Researcher: What surface does the binder cover? The target is a helix-turn-helix conjugative transposon-like domain-containing protein from Bacillaceae, possibly just one domain of it, and the binder is a nanobody.

Target sequence: MKEWRRLIEQAQEGHEASREKILEKLEPKINKSLRQTTYQNREDLKQELIIKTLTAIQEFDTRSVPGFWHFVQETAPPKAARQAGK

Starting nanobody: QVQLQESGGGLVQAGGSLRLSCAASGRTASILYMGWFRKAPGKEREFVAAIFLYLGSTYYADSVKGRFAFSRDNAKNTVYLQMNSLKPEDTAVYYCVAKLSFSGDTPDESNYNYWGQGTQVTVSS

Co-folded model of the target and the binder:
């Protein structure tokens, strides 16, 4: 958890490499969500989850009780995004 | 299924410039990185440049840093490589590539899922 807080804080400060690292570390969870939806919807869900992640980085309070992945899942999707699996 | 189509190769004198284009089609929303590799006669294929499409972060091989620059237009499905101050050693077939995963080193060719047909760049001395 402390590693996650430092990484998110670096990304909030504008470190682009930290944003890519966050996406890399979340890739197993993203892939798990993709496997829980239909093949036809996976491409749209992948894009939605990536955009949700990048949005959540800027809004996440690193002092909050729920973890970052939980916060990503609650972040509002882009208007054109298809319905997401979990 | 992603298809990649390169254009913009050609013959140019040393010190000149070229701009390569790569258009992606098919299931393009899956693409995370687009980039370029090149293969010169007698040399192994080498990484040239890549861009992370969501943030616009760019990566360059040391041999081209400062001379080559990535850009993209608003279409997001087309990337450009501006190649300035070209040298005879830049002569190669340039391949557009696409990476669909965040994992794996960006310069490692084994991490690229799709490859274009290649476009010839020839720099005369």
């Amino acid at each position: 958890m402390k590693e996650w807080r430092r990484l998110i804080e670096q990304a909030q400060e504008g470190h682009e490499a930290s944003r890519e690292k966050i996406l890399e570390k979340l890739e197993p969870k993203i892939n798990k969500s993709l496997r829980q939806t239909t093949y036809q919807n996976r491409e749209d869900l992948k894009q939605e989850l990536i955009i949700k992640t990048l949005t959540a980085i800027q809004e996440f309070d690193t002092r909050s009780v729920p973890g970052f992945w939980h916060f990503v899942q609650e972040t509002a999707p882009p208007k054109a995004a298809r319905q997401a699996g979990k | 299924q992603v298809q990649l189509q390169e254009s913009g190769g050609g013959l140019v004198q040393a010190g000149g410039s070229l701009r390569l284009s790569c258009a992606a089609s098919g299931r393009t929303a899956s693409i995370l990185y687009m980039g370029w590799f090149r293969k010169a006669p007698g040399k192994e294929r080498e990484f040239v440049a890549a861009i992370f499409l969501y943030l616009g972060s760019t990566y360059y091989a040391d041999s081209v840093k400062g001379r080559f620059a990535f850009s993209r237009d608003n279409a997001k499905n087309t990337v450009y490589l501006q190649m300035n101050s070209l040298k005879p050693e830049d002569t190669a077939v340039y391949y557009c590539v696409a990476k669909l995963s965040f994992s794996g080193d960006t310069p490692d060719e084994s991490n690229y899922n799709y490859w274009g047909q290649g476009t010839q760049v020839t720099v005369s001395s």

Modeller: It covers a helical face where the target's acidic E16, E20, E24, E27 and E43 surround the nonpolar L23, I50, I51 and L54. Numbering runs sequentially along each chain, without an antibody scheme. All structures and binding effects here are computed, and none is measured. Each design is built on the best so far, the reference, and replaces it only if predicted binding improves.

Researcher: What does A29K/S30T do in the nanobody's CDR1? Both old residues hydrogen-bond through the backbone to the target's E43, and A29 also rests against it.

Modeller: Predicted affinity rises, and this becomes the reference. K29 keeps the E43 contacts, reaches the target's Q47 and forms a salt bridge with its D44. T30 lies against E43 and makes a backbone bond to the target's K46. The new charge pair plausibly helps, though the substitutions share the credit.

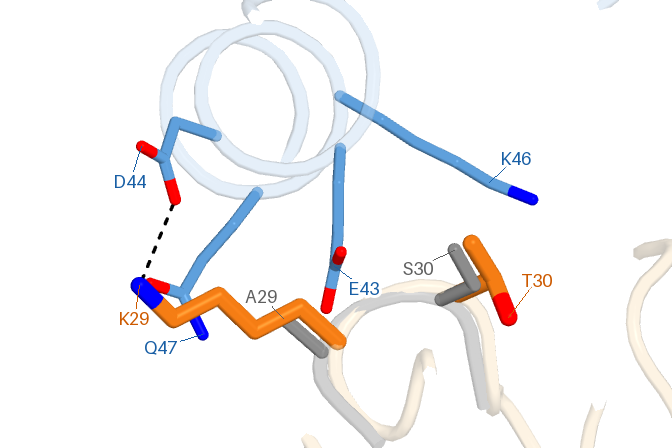
A29K/S30T with target residues E43, D44, K46 and Q47, showing old side chains in gray, new ones in orange and the target's in blue. The close-ups each come from a single predicted structure, whose polar contacts are dashed; the text goes by what most predictions agree on, which may be fewer bonds.

Researcher: And Y33W? This CDR1 tyrosine leans on the target's E20 and hydrogen-bonds to it.

Modeller: Predicted binding is reduced. W33 only grazes E20, and the nanobody's S101 loses its bond to the target's E27. The larger ring probably cannot place a donor where the tyrosine hydroxyl sits.

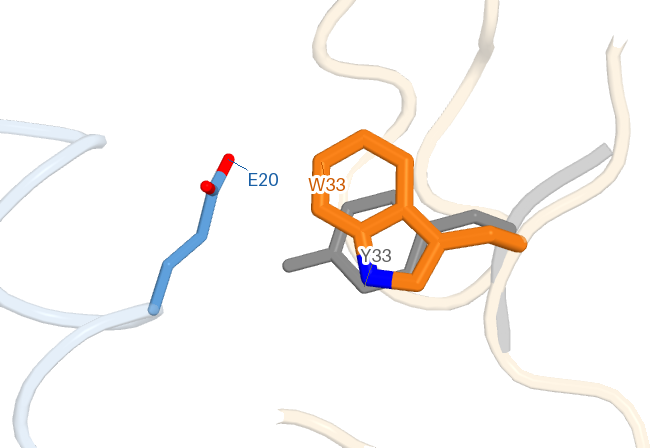
Y33W beside the target's E20.

Researcher: What about F52N/S57R in CDR2? F52 lies against the target's E20 and L23, while S57 just brushes E16 and E20.

Modeller: This design is predicted to bind more tightly and becomes the reference. N52 hydrogen-bonds to E20, while R57 forms a salt bridge with it and lies along the target's E16 and A17. The nanobody's Y54 also gains a bond to Q47, although K29 loses touch with E43 and Q47. A donor and a positive charge likely suit this acidic patch, but their shares cannot be separated.

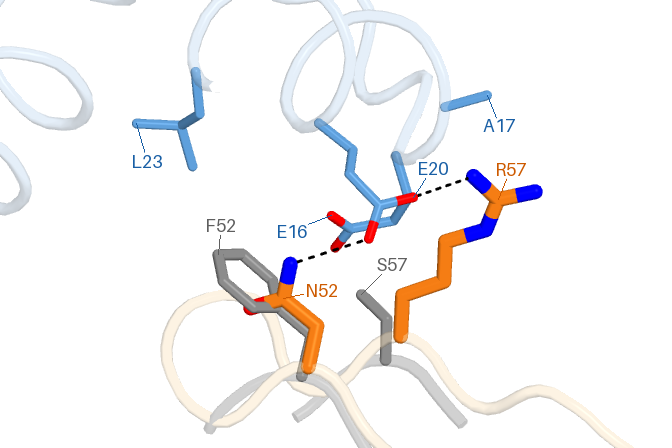
F52N/S57R with the target's E16, A17, E20 and L23.

Researcher: How does L32R fare? This CDR1 leucine makes only glancing contact with the target's E27 and I50.

Modeller: Predicted binding is essentially unchanged, so L32 stays. R32 forms a salt bridge with E27 and rests on I50, but the nanobody's Y54 loses its bond to Q47. Gains and losses may cancel.

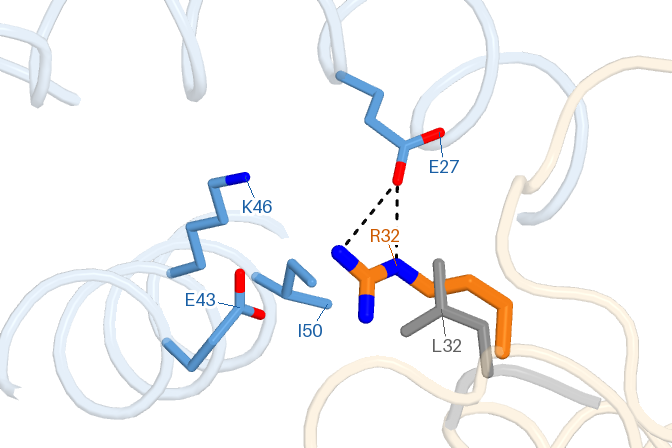
L32R with the target's E27, E43, K46 and I50.

Researcher: Take Y54L/F102K. Y54 in CDR2 bonds to the target's Q47 and covers I50 and I51. F102 in CDR3 sits against L23, E24, E27 and I50, with a backbone bond to E27.

Modeller: Predicted affinity falls sharply. No reliable bound arrangement emerges, so new contacts cannot be described. Removing both rings probably strips the cover from the nonpolar patch, though either substitution could dominate.

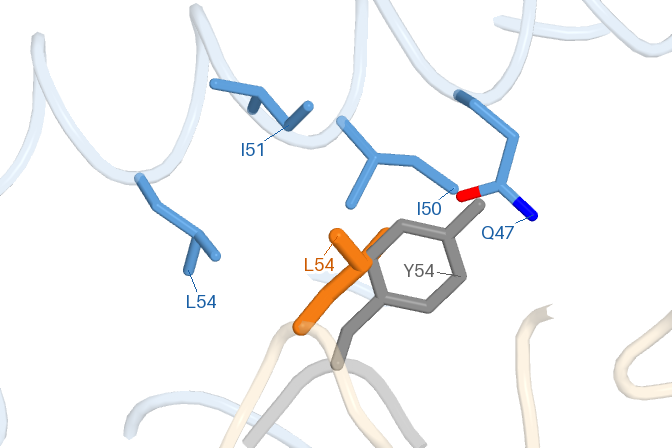
Y54L with the target's Q47, I50, I51 and L54.

Researcher: What of N52D/S101N? N52 hydrogen-bonds to the target's E20, and S101 in CDR3 to its E27.

Modeller: The result is a poorer predicted binder. D52 puts a negative charge close to E20, and N101 touches E27 without the hydrogen bond. The nanobody's R27 also loses its salt bridge to E43. Repulsion and lost bonds could both contribute.

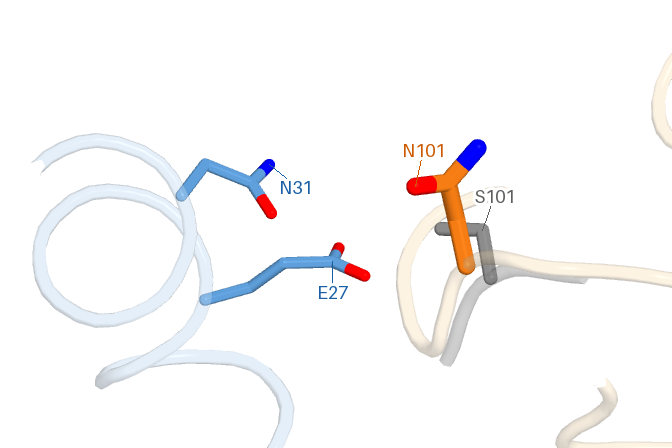
S101N with the target's E27 and N31.

Researcher: And L55S/S101R? L55 in CDR2 contacts the target's R19, E20, L23 and L54, and S101 has its bond to E27.

Modeller: Predicted affinity holds about level, and the reference stays. S55 remains against R19 and E20, adding a backbone bond to R19, while the nanobody's Y54 reaches the target's L54. R101 only skims the target's E27 and N31. A gain at one position might mask a loss at the other.

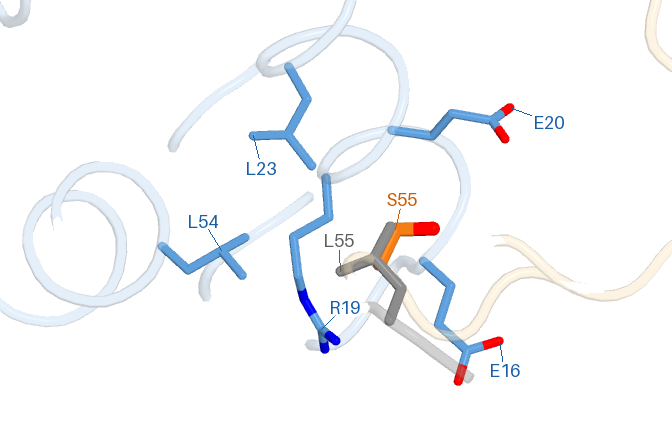
L55S with the target's E16, R19, E20, L23 and L54.

Researcher: What does L55A do alone, starting from the same leucine against R19, E20, L23 and L54?

Modeller: Predicted binding is improved, and A55 joins the reference. Like serine, alanine touches R19 and E20 and makes the backbone bond to R19. The nanobody's Y54 reaches L54, R57 settles against E20, and K29 regains Q47. A small side chain seems to let the loop seat more closely.

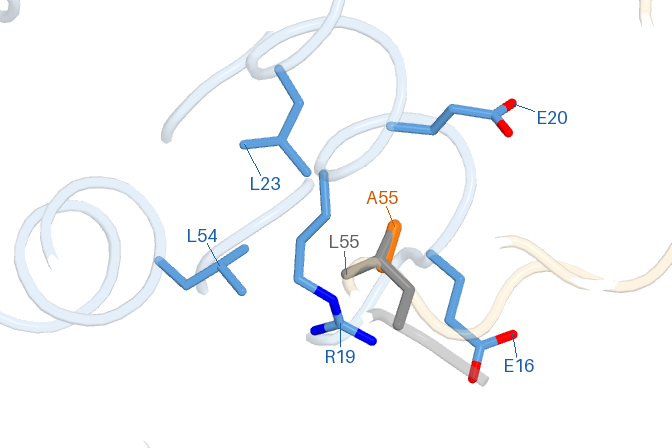
L55A with the target's E16, R19, E20, L23 and L54.

Researcher: Consider K29A/A55L. K29 pairs with the target's D44 and touches Q47, while A55 lies against R19 and E20 with its backbone bond to R19.

Modeller: It is predicted to bind more weakly. A29 touches only E43. L55 regains L23 and L54 but loses the backbone bond, and the close fits of Y54 on L54 and R57 on E20 disappear. That undoes the alanine's gain, and losing the salt bridge may add to the cost.

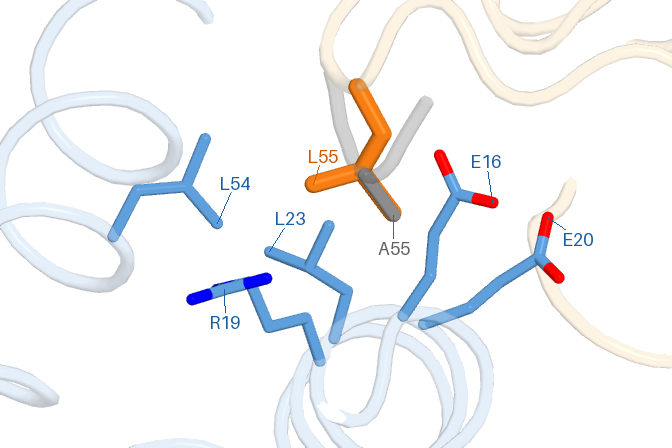
A55L with the target's E16, R19, E20, L23 and L54.

Researcher: What about F102R alone? The phenylalanine lies among the target's L23, E24, E27 and I50.

Modeller: Predicted affinity drops steeply, and the nanobody has no dependable placement on the target. Despite the nearby glutamates, this site apparently needs a nonpolar ring against L23 and I50. That also fits the earlier design containing F102K.

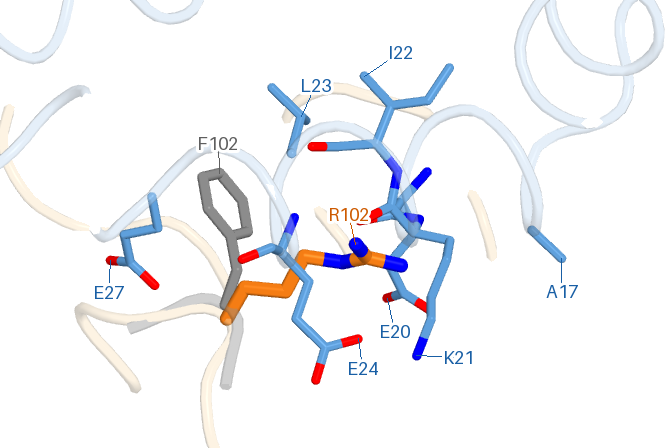
F102R overlaid on the reference's pose, with target residues including E20, L23, E24 and E27.

Researcher: How about Y59F/F102Y? Y59 in CDR2 touches and hydrogen-bonds to the target's E20, and F102 spans L23, E24, E27 and I50.

Modeller: Predicted binding is reduced. F59 still touches E20 but has no hydroxyl to bond with it. Y102 keeps the phenylalanine's contacts except I50. Either loss could be responsible.

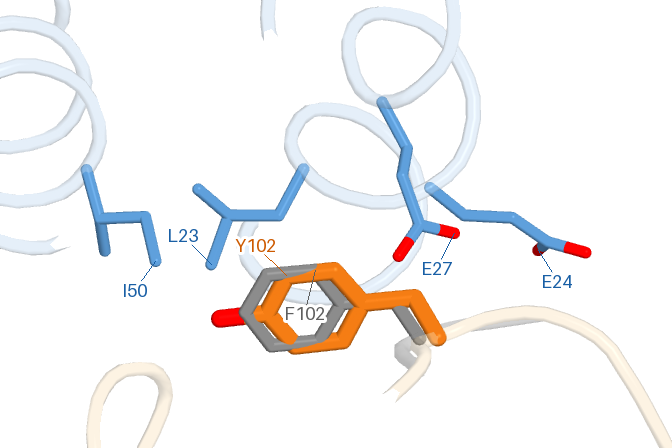
F102Y with the target's L23, E24, E27 and I50.

Researcher: And R27H/Y59H? R27 in CDR1 forms a salt bridge with the target's E43, and Y59 bonds to E20.

Modeller: There is no clear change in predicted binding, so neither is kept. H27 hydrogen-bonds to E43 and H59 to E20. Histidine seems able to stand in as a polar partner at both sites.

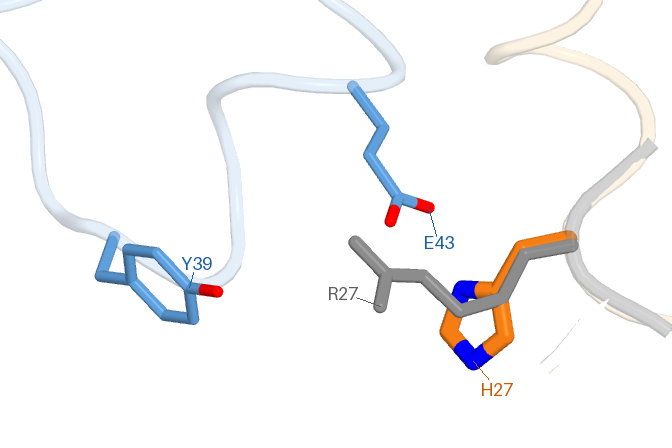
R27H with the target's Y39 and E43.

Researcher: What happens with K29S/A55L? Again, K29 meets the target's D44 and Q47, and A55 meets R19 and E20.

Modeller: This is a much poorer predicted binder. S29 hydrogen-bonds to E43 but gives up the D44 salt bridge, and L55 has the same effects as before. Only position 29 differs from K29A/A55L, so serine appears less suitable there than alanine, for reasons the contacts do not reveal.

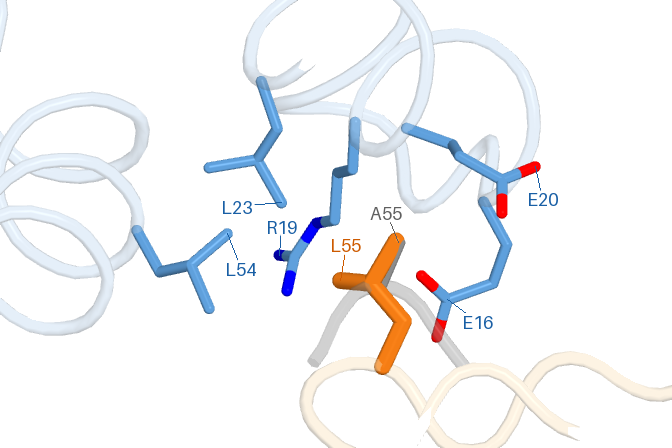
A55L, from K29S/A55L, with the target's E16, R19, E20, L23 and L54.

Researcher: What of R57N/F102Y? R57 lies along the target's E16 and A17 and pairs with E20, while F102 covers L23, E24, E27 and I50.

Modeller: Predicted affinity falls. N57 trades the salt bridge for a hydrogen bond to E20 and no longer reaches A17. Y102 again misses I50. Weaker charge pairing and poorer nonpolar contact are both plausible causes.

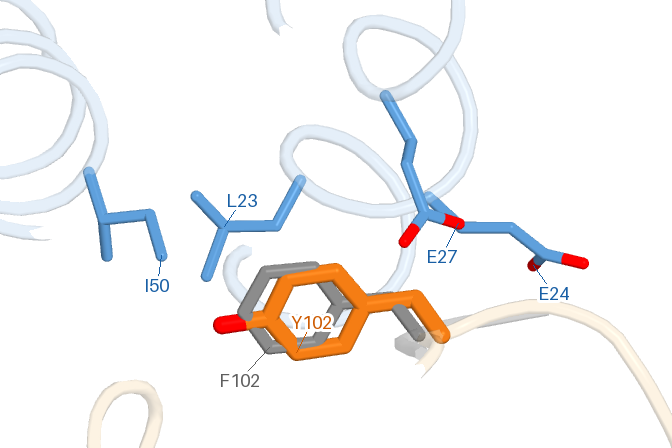
F102Y, from R57N/F102Y, with the target's L23, E24, E27 and I50.

Researcher: And G56L/F102L? G56 in CDR2 hardly meets the target's E16, and F102 has its usual contacts, including I50.

Modeller: The pair is predicted to bind far more weakly. L56 remains at the fringe of E16, L102 loses I50, and the nanobody's Y54 leaves L54. Leucine may be too short to replace the ring, though losing glycine's flexibility could also matter.

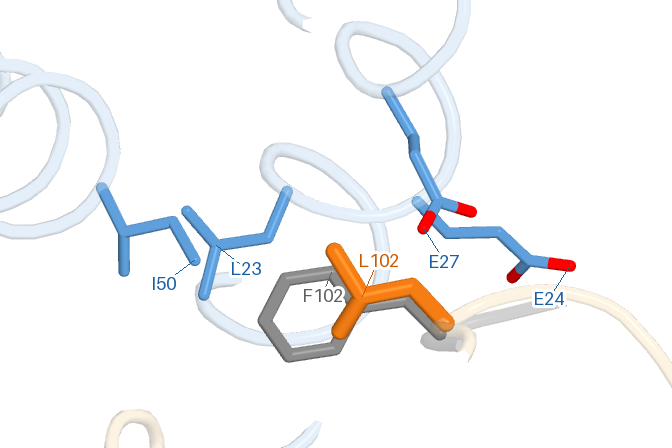
F102L with the target's L23, E24, E27 and I50.

Researcher: What does G56R do by itself, given the glycine's faint contact with E16?

Modeller: Predicted binding stays about the same, and G56 is retained. R56 only brushes the target's E16 and R19. The position evidently accepts a large side chain, so glycine does not appear essential.

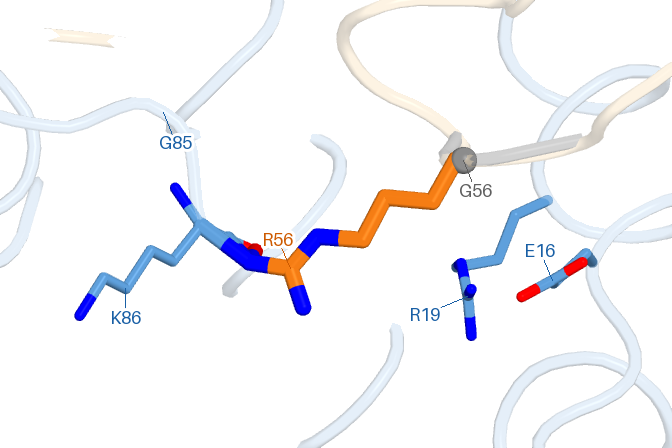
G56R with the target's E16, R19, G85 and K86.

Researcher: How does L53Y/F102Y fare? L53 in CDR2 has no consistent contact with the target, while F102 meets L23, E24, E27 and I50.

Modeller: Predicted binding is greatly reduced. Y53 makes no lasting contact either, Y102 misses I50, and Y54 loses the target's L54. The contacts do not explain why this drop exceeds those of the other F102Y designs. Y53 might disturb its own loop.

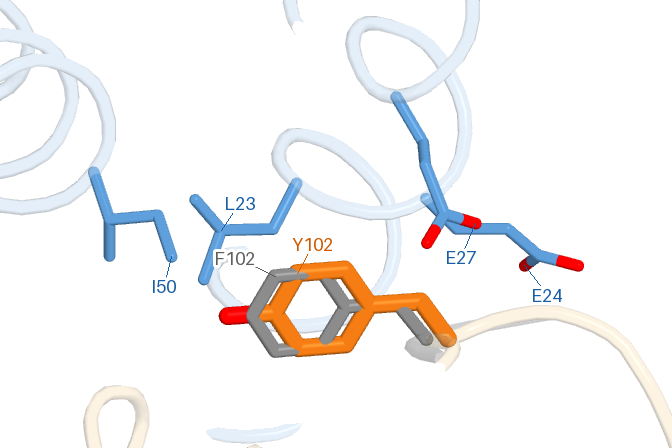
F102Y, from L53Y/F102Y, with the target's L23, E24, E27 and I50.

Researcher: What about T30H/F102H? T30 rests against the target's E43, and F102 against L23, E24, E27 and I50.

Modeller: It is a poorer predicted binder. H30 keeps E43 and makes a backbone bond to K46. H102 gains a hydrogen bond to E27 but loses I50, and A55 loses its bond to R19. Polar bonds may not repay the lost nonpolar contact, though neither substitution is isolated.

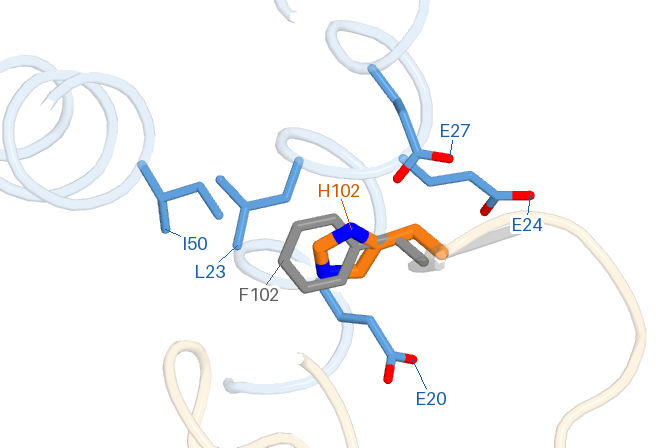
F102H with the target's E20, L23, E24, E27 and I50.

Researcher: Which design is best overall?

Modeller: The reference carrying A29K/S30T/F52N/L55A/S57R. It is predicted to bind far more tightly than the starting nanobody, and its interface is modelled with confidence.

Final nanobody: QVQLQESGGGLVQAGGSLRLSCAASGRTKTILYMGWFRKAPGKEREFVAAINLYAGRTYYADSVKGRFAFSRDNAKNTVYLQMNSLKPEDTAVYYCVAKLSFSGDTPDESNYNYWGQGTQVTVSS

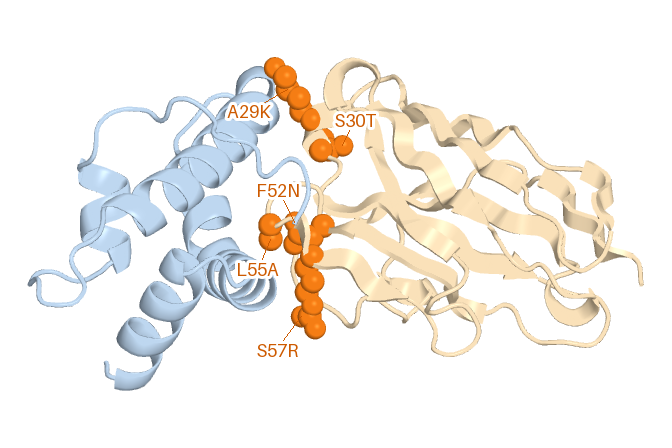
The final complex, with the target in pale blue, the binder in pale orange and side chains that differ from the start as orange spheres.

Researcher: So what does this target want from a binder?

Modeller: The predictions favor aromatic rings on the nonpolar patch, with donors and positive charges around it. The binder's F102 covers the target's L23 and I50, and Y54 covers I50 and L54 while bonding to Q47. Every design replacing F102 has lower predicted affinity, although only arginine appears alone.

The target's E20 is the polar hub, served by the binder's Y33, N52, R57 and Y59. Elsewhere, the predictions favor K29 facing D44, arginine or histidine at 27 facing E43, S101 bonding to E27, and a small residue at 55 so the backbone can reach R19.

They argue against a charge at 102, tryptophan at 33 and leucine at 55, and less directly against an acid beside E20 or serine at 29. An acidic surface does not reward arginine everywhere: at 32 or 56 it brings no predicted gain.